# Design review: a minibinder against bacterial methylmalonyl-CoA epimerase

The target is a bacterial methylmalonyl-CoA epimerase.

Target sequence: MITALDHIAIAVPDLEKSIKRFMDDFGLTFDGTEDVIAAKTSTAFFPVPPTNIELVHPLNGDGPIAGYLEKKGGGLHHLCFRSDNIEEDVERLTAKGYQFLGDAPSPGAHGSKVIFIHPKSCDGVLIEINQPADSH

Starting binder sequence: SRLNERFVEDLEEQLRRIAREFDPNAEVKIAVSEYGDYVSLMVEIFTDDDIGYVEYVFPKSEVTPEGLREIRRKIEEKVRAELQ

All structures and binding effects described here are computed predictions, and none has been measured.

## The face of the binder's sheet

The first design makes V57S on strand 3 of the binder, where Val57 rests against the target's Ser106. It is expected to be a stronger binder than the starting sequence. Ser57 forms a hydrogen bond with that serine, which suggests that a small polar partner suits the target's hydroxyl better than a hydrocarbon does. V57S is carried forward, and this design becomes the parent, the best so far and the basis for comparison.

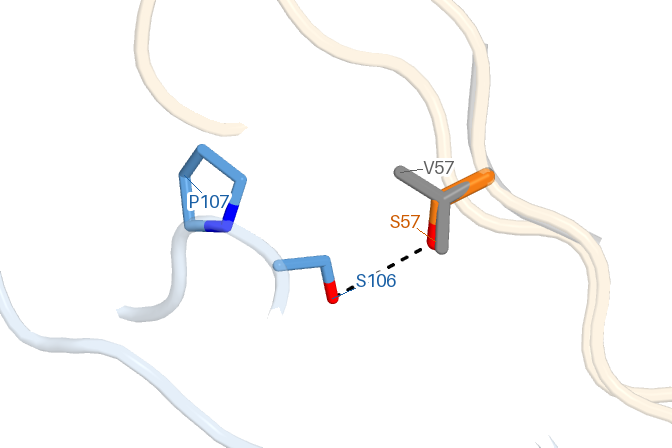
V57S beside the target's Ser106 and Pro107, with the old side chain in gray, the new one in orange and target residues in blue. Each close-up shows one of several predicted models, with close polar atoms joined by dashes; only those that persist from model to model count as bonds in the text.

On strand 2, E44I replaces a glutamate that lies against the target's Pro64. The result is expected to be a far weaker binder than the parent. No reliable bound arrangement emerges, so contacts cannot explain the loss. A branched, nonpolar side chain may fit this spot poorly.

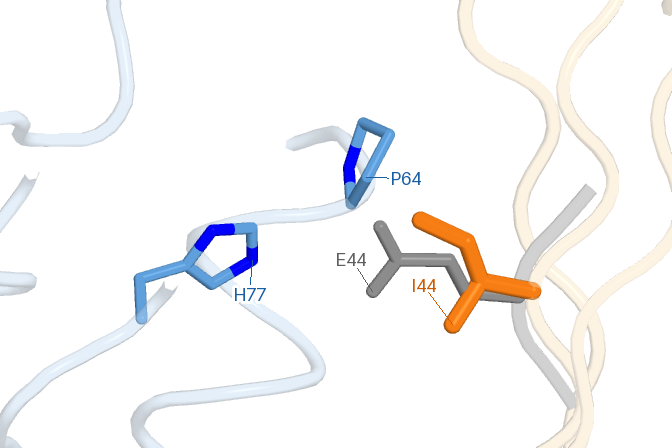
E44I with the target's Pro64 and His77.

F46Y adds a hydroxyl to a strand 2 ring that contacts Pro64, Gly67, Tyr68 and Lys71 on a target helix. A much weaker binder is expected. The complex cannot be modelled with confidence; one possibility is that the ring sits too snugly to accommodate an added polar group.

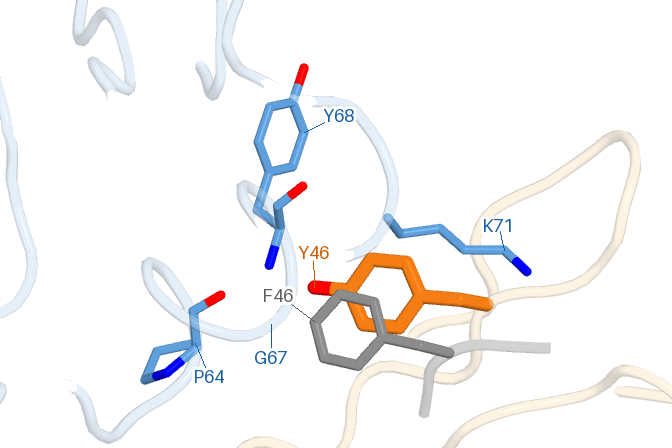
F46Y with the target's Pro64, Gly67, Tyr68 and Lys71.

In A31W, tryptophan replaces a strand 1 alanine that touches the target's Ala39 and Pro64. This design is expected to be a far weaker binder, and its placement on the target is uncertain. The likely cause is crowding, with an indole forced into space that suits a methyl group.

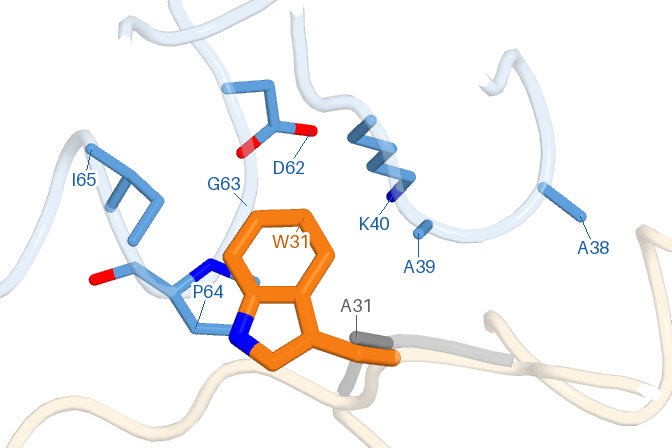
A31W laid onto the parent's pose, among target residues including Ala38, Ala39, Asp62 and Pro64.

The binder's Met42, on strand 2, reaches the target's Leu101 and Phe116. With M42I, the expectation is a much weaker binder. There is no dependable model of the new contacts, but the shorter, branched isoleucine may be unable to reach this hydrophobic patch.

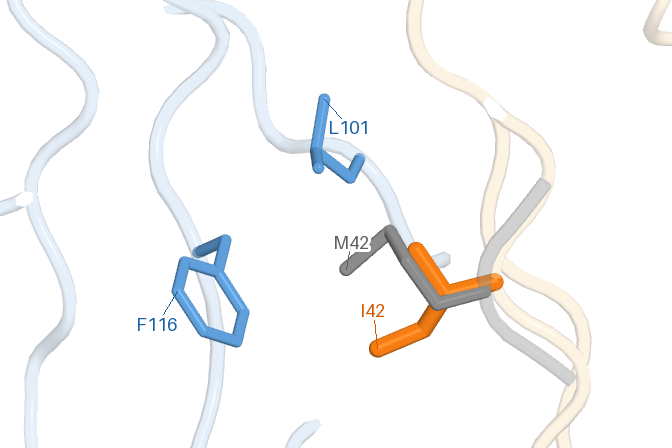
M42I with the target's Leu101 and Phe116.

E44D shortens the binder's glutamate next to the target's Pro64 while keeping its charge. Against this parent, it is expected to be a far weaker binder. The prediction settles on no trustworthy complex, which leaves the cause open.

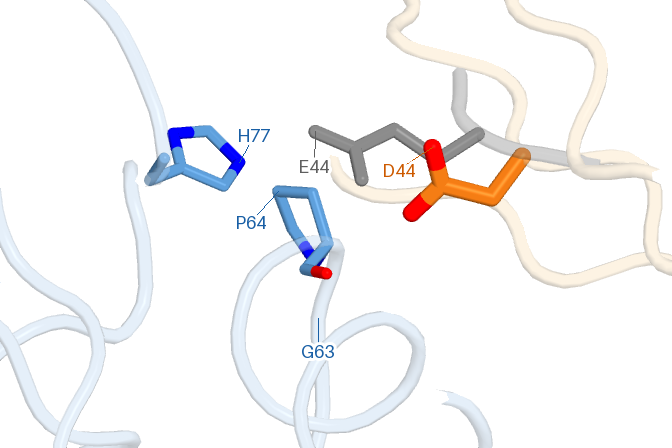
E44D with the target's Gly63, Pro64 and His77.

## Strands 1 and 3 and their target partners

D50Q removes the charge from a strand 3 aspartate that only grazes the target's Lys71. The design is expected to be a weaker binder than the parent, which still carries V57S alone. Gln50 grazes the same lysine, so direct contacts do not account for the difference. A longer-range attraction between opposite charges may have been lost.

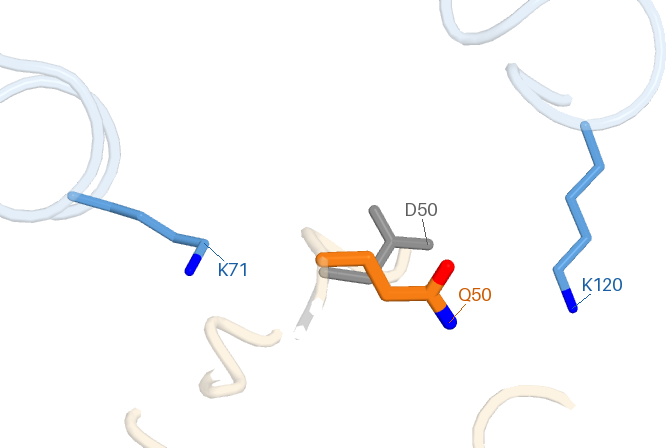
D50Q with the target's Lys71 and Lys120.

On strand 1, Y35H changes a tyrosine lying over the target's Pro107, Gly108 and Ala109. Predicted binding is about the same, and the parent stays. His35 covers the same residues, so a smaller flat ring appears sufficient for this stretch.

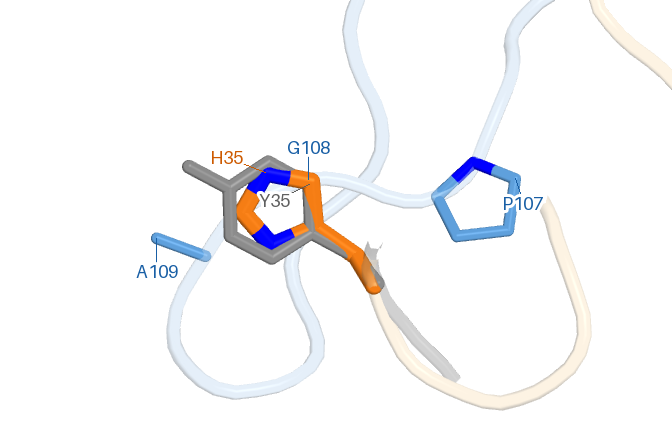
Y35H with the target's Pro107, Gly108 and Ala109.

E55Y puts tyrosine in place of a strand 3 glutamate that leans on the target's Leu101. A stronger binder is expected. Tyr55 keeps that contact, reaches the target's Phe116 and hydrogen bonds to its Ser106. An aromatic ring probably suits the hydrophobic patch better than a carboxylate, while the hydroxyl serves the polar rim. The predicted gain comes despite the loss of a salt bridge between the binder's Lys78 and the target's Asp103. E55Y joins V57S in the parent.

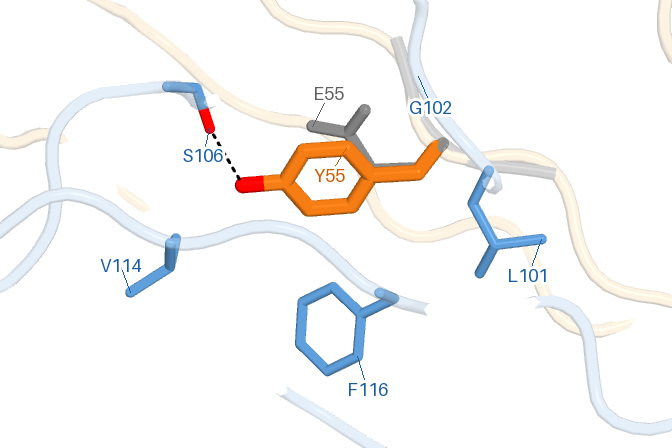
E55Y among target residues including Leu101, Ser106, Val114 and Phe116.

The binder's Val32 touches the target's Ala38 and makes backbone hydrogen bonds with both that residue and Ala39. V32W is expected to be neither a stronger nor a weaker binder, and is not kept. Trp32 preserves all these interactions, probably because the position works mainly through its backbone.

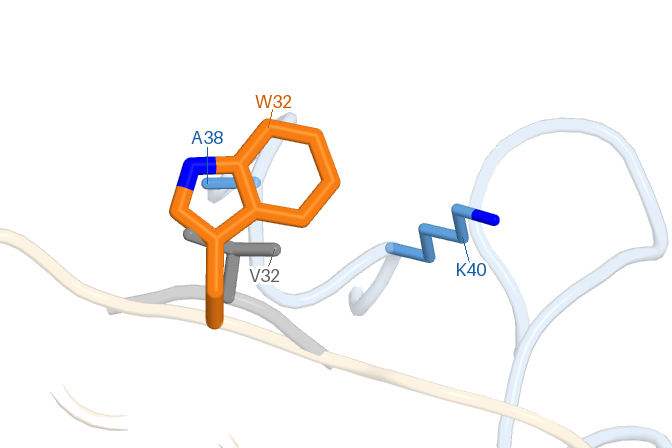
V32W with the target's Ala38 and Lys40.

Next along strand 1, S33R replaces a serine that has no consistent contact with the target. This design is expected to be a stronger binder. Arg33 lies against the target's Ala39 with no salt bridge evident, so the benefit may come from the packing of its long side chain. The parent now carries S33R, E55Y and V57S.

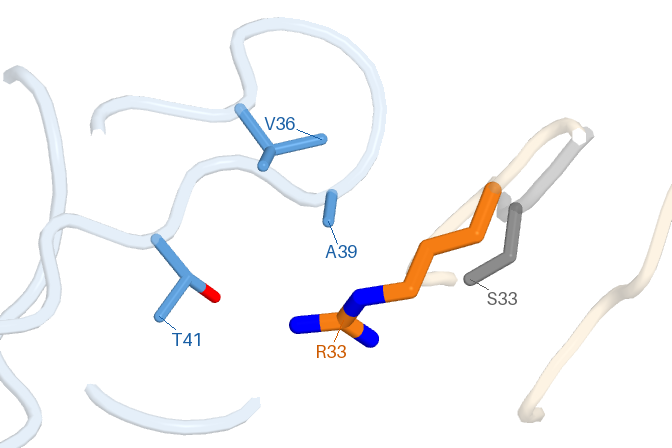
S33R with the target's Val36, Ala39 and Thr41.

## Strand 2 and the binder's second helix

E44D is now made in this parent, again shortening the glutamate that meets the target's Pro64. Here it is expected to be about as strong a binder as the parent, and is not adopted. Asp44 retains the proline contact. Because the same mutation brings a large predicted loss before E55Y and S33R are present, the added contacts may make the interface more forgiving, though neither mutation can be credited alone.

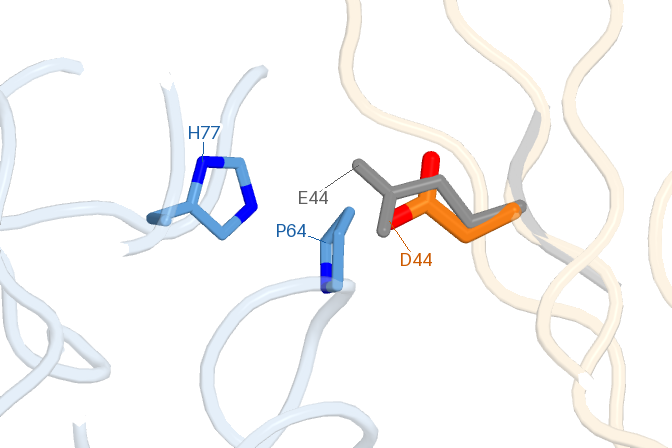
E44D with the target's Pro64 and His77.

F46Q exchanges the binder's ring on the target's Pro64, Gly67, Tyr68 and Lys71 for a flexible amide. The expected result is a weaker binder. Of those partners Gln46 keeps only Gly67, and a contact gained between the binder's Ile51 and the target's Lys72 does not make up the difference. The helix seems to favor a broad nonpolar face, which can lie close where glycine leaves room.

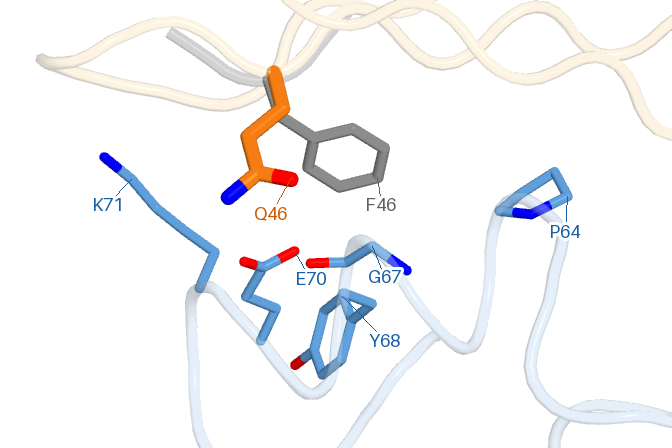
F46Q with the target's Pro64, Gly67, Tyr68, Glu70 and Lys71.

Y38W enlarges a strand 2 aromatic residue that sits on the target's Pro107. No clear change in binding is predicted. Trp38 meets the same proline, and its extra surface apparently finds nothing more to cover.

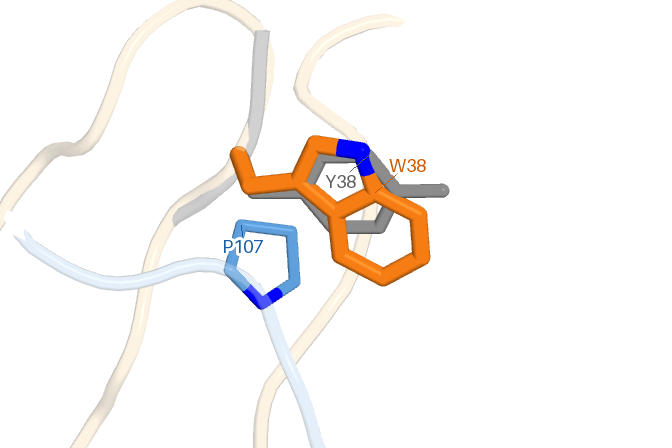
Y38W with the target's Pro107.

Y38V replaces the same tyrosine on the target's Pro107 with a small aliphatic side chain. It is expected to be a comparable binder to the parent. Val38 still touches the proline, suggesting that modest nonpolar contact is enough and that a ring is optional. The parent retains Tyr38.

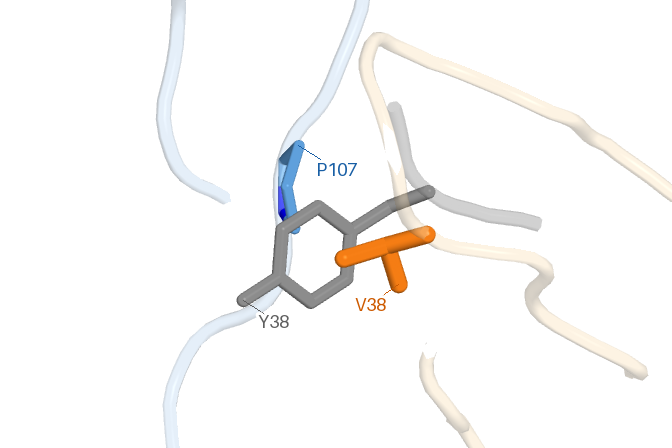
Y38V with the target's Pro107.

M42I is made in the current parent, where the methionine still contacts the target's Leu101 and Phe116. The design is expected to be a weaker binder. Ile42 loses both partners and only brushes the target's Pro64. Elsewhere, the binder's Ile30 gains a backbone hydrogen bond to the target's Lys40, and its Lys78 regains the salt bridge to the target's Asp103, while its Glu82 stops packing against the target's His118. The predicted losses in both parents fit the idea that this position needs methionine's reach.

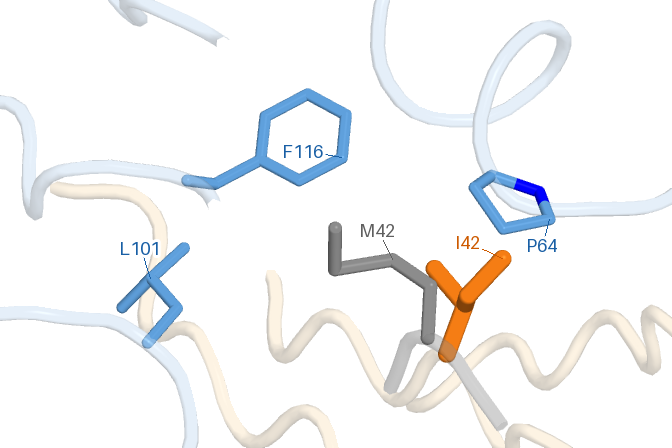
M42I with the target's Pro64, Leu101 and Phe116.

F46S puts serine where the binder's phenylalanine spans the target's Pro64, Gly67, Tyr68 and Lys71. A weaker binder than the parent is expected. Ser46 makes only a glancing contact with the target's Gly67, although the binder's Ile51 again picks up the target's Lys72. As with glutamine, lost nonpolar coverage of the helix is the likely cost.

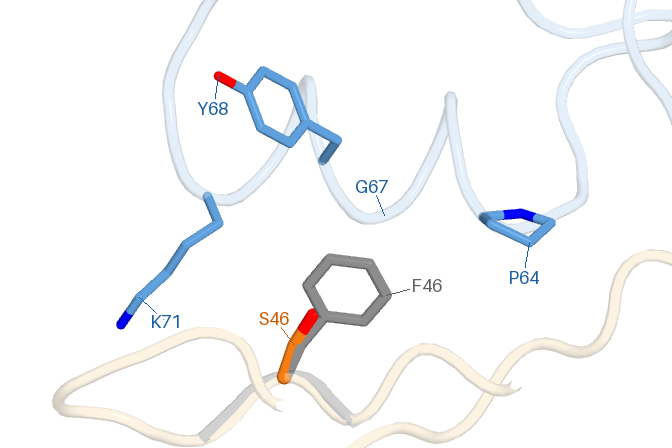
F46S with the target's Pro64, Gly67, Tyr68 and Lys71.

In the binder's second helix, I75V trims an isoleucine that makes no lasting contact with the target. Expected binding is essentially unchanged, and the mutation is not kept. Val75 also stays out of the interface, which probably explains the tolerance. The binder's Ile51 gains contact with the target's Lys72, without evident benefit.

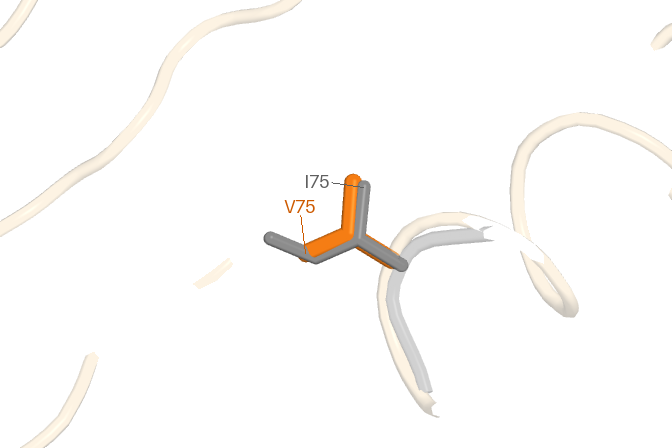
I75V, with no target residue close enough to be drawn.

## What the target wants from a binder

The best design of the series carries S33R, E55Y and V57S. It is expected to be a far stronger binder than the starting sequence, and its interface is modelled with confidence.

Its sequence is: SRLNERFVEDLEEQLRRIAREFDPNAEVKIAVREYGDYVSLMVEIFTDDDIGYVYYSFPKSEVTPEGLREIRRKIEEKVRAELQ

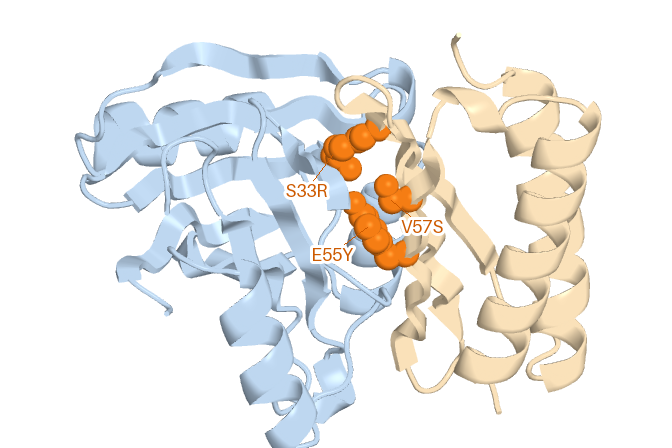
The whole final complex, with the target in pale blue, the binder in pale orange and the side chains changed by S33R, E55Y and V57S as orange spheres.

The predictions favor a sheet that covers both the target's helix from Pro64 to Lys71 and its hydrophobic patch at Leu101 and Phe116. Against the helix, they prefer phenylalanine at binder position 46 to tyrosine, glutamine or serine, and alanine at position 31 to a bulky tryptophan. Over the patch, they favor the long, flexible methionine at binder position 42 and tyrosine at 55, whose hydroxyl also reaches the target's Ser106. Serine is preferred to valine at binder position 57, although its own hydrogen bond to that residue is not among the final design's contacts.

Along strand 1, the models pair the backbone of binder position 32 with the target's Ala38 and Ala39, and favor arginine over serine at position 33. Binder positions 32, 35, 38 and 75 tolerate the substitutions tried, with no predicted gain. The binder's Lys29, Thr47, Asp48, Ile51, Tyr53 and Glu82 also contact the target, but their preferences are untested.

The predictions also favor keeping the binder's Asp50 and Glu44, since aspartate at 44 is tolerated only in the later parent. They argue against isoleucine at binder positions 42 and 44, great bulk at 31, polar groups at 46 and a return to glutamate at 55.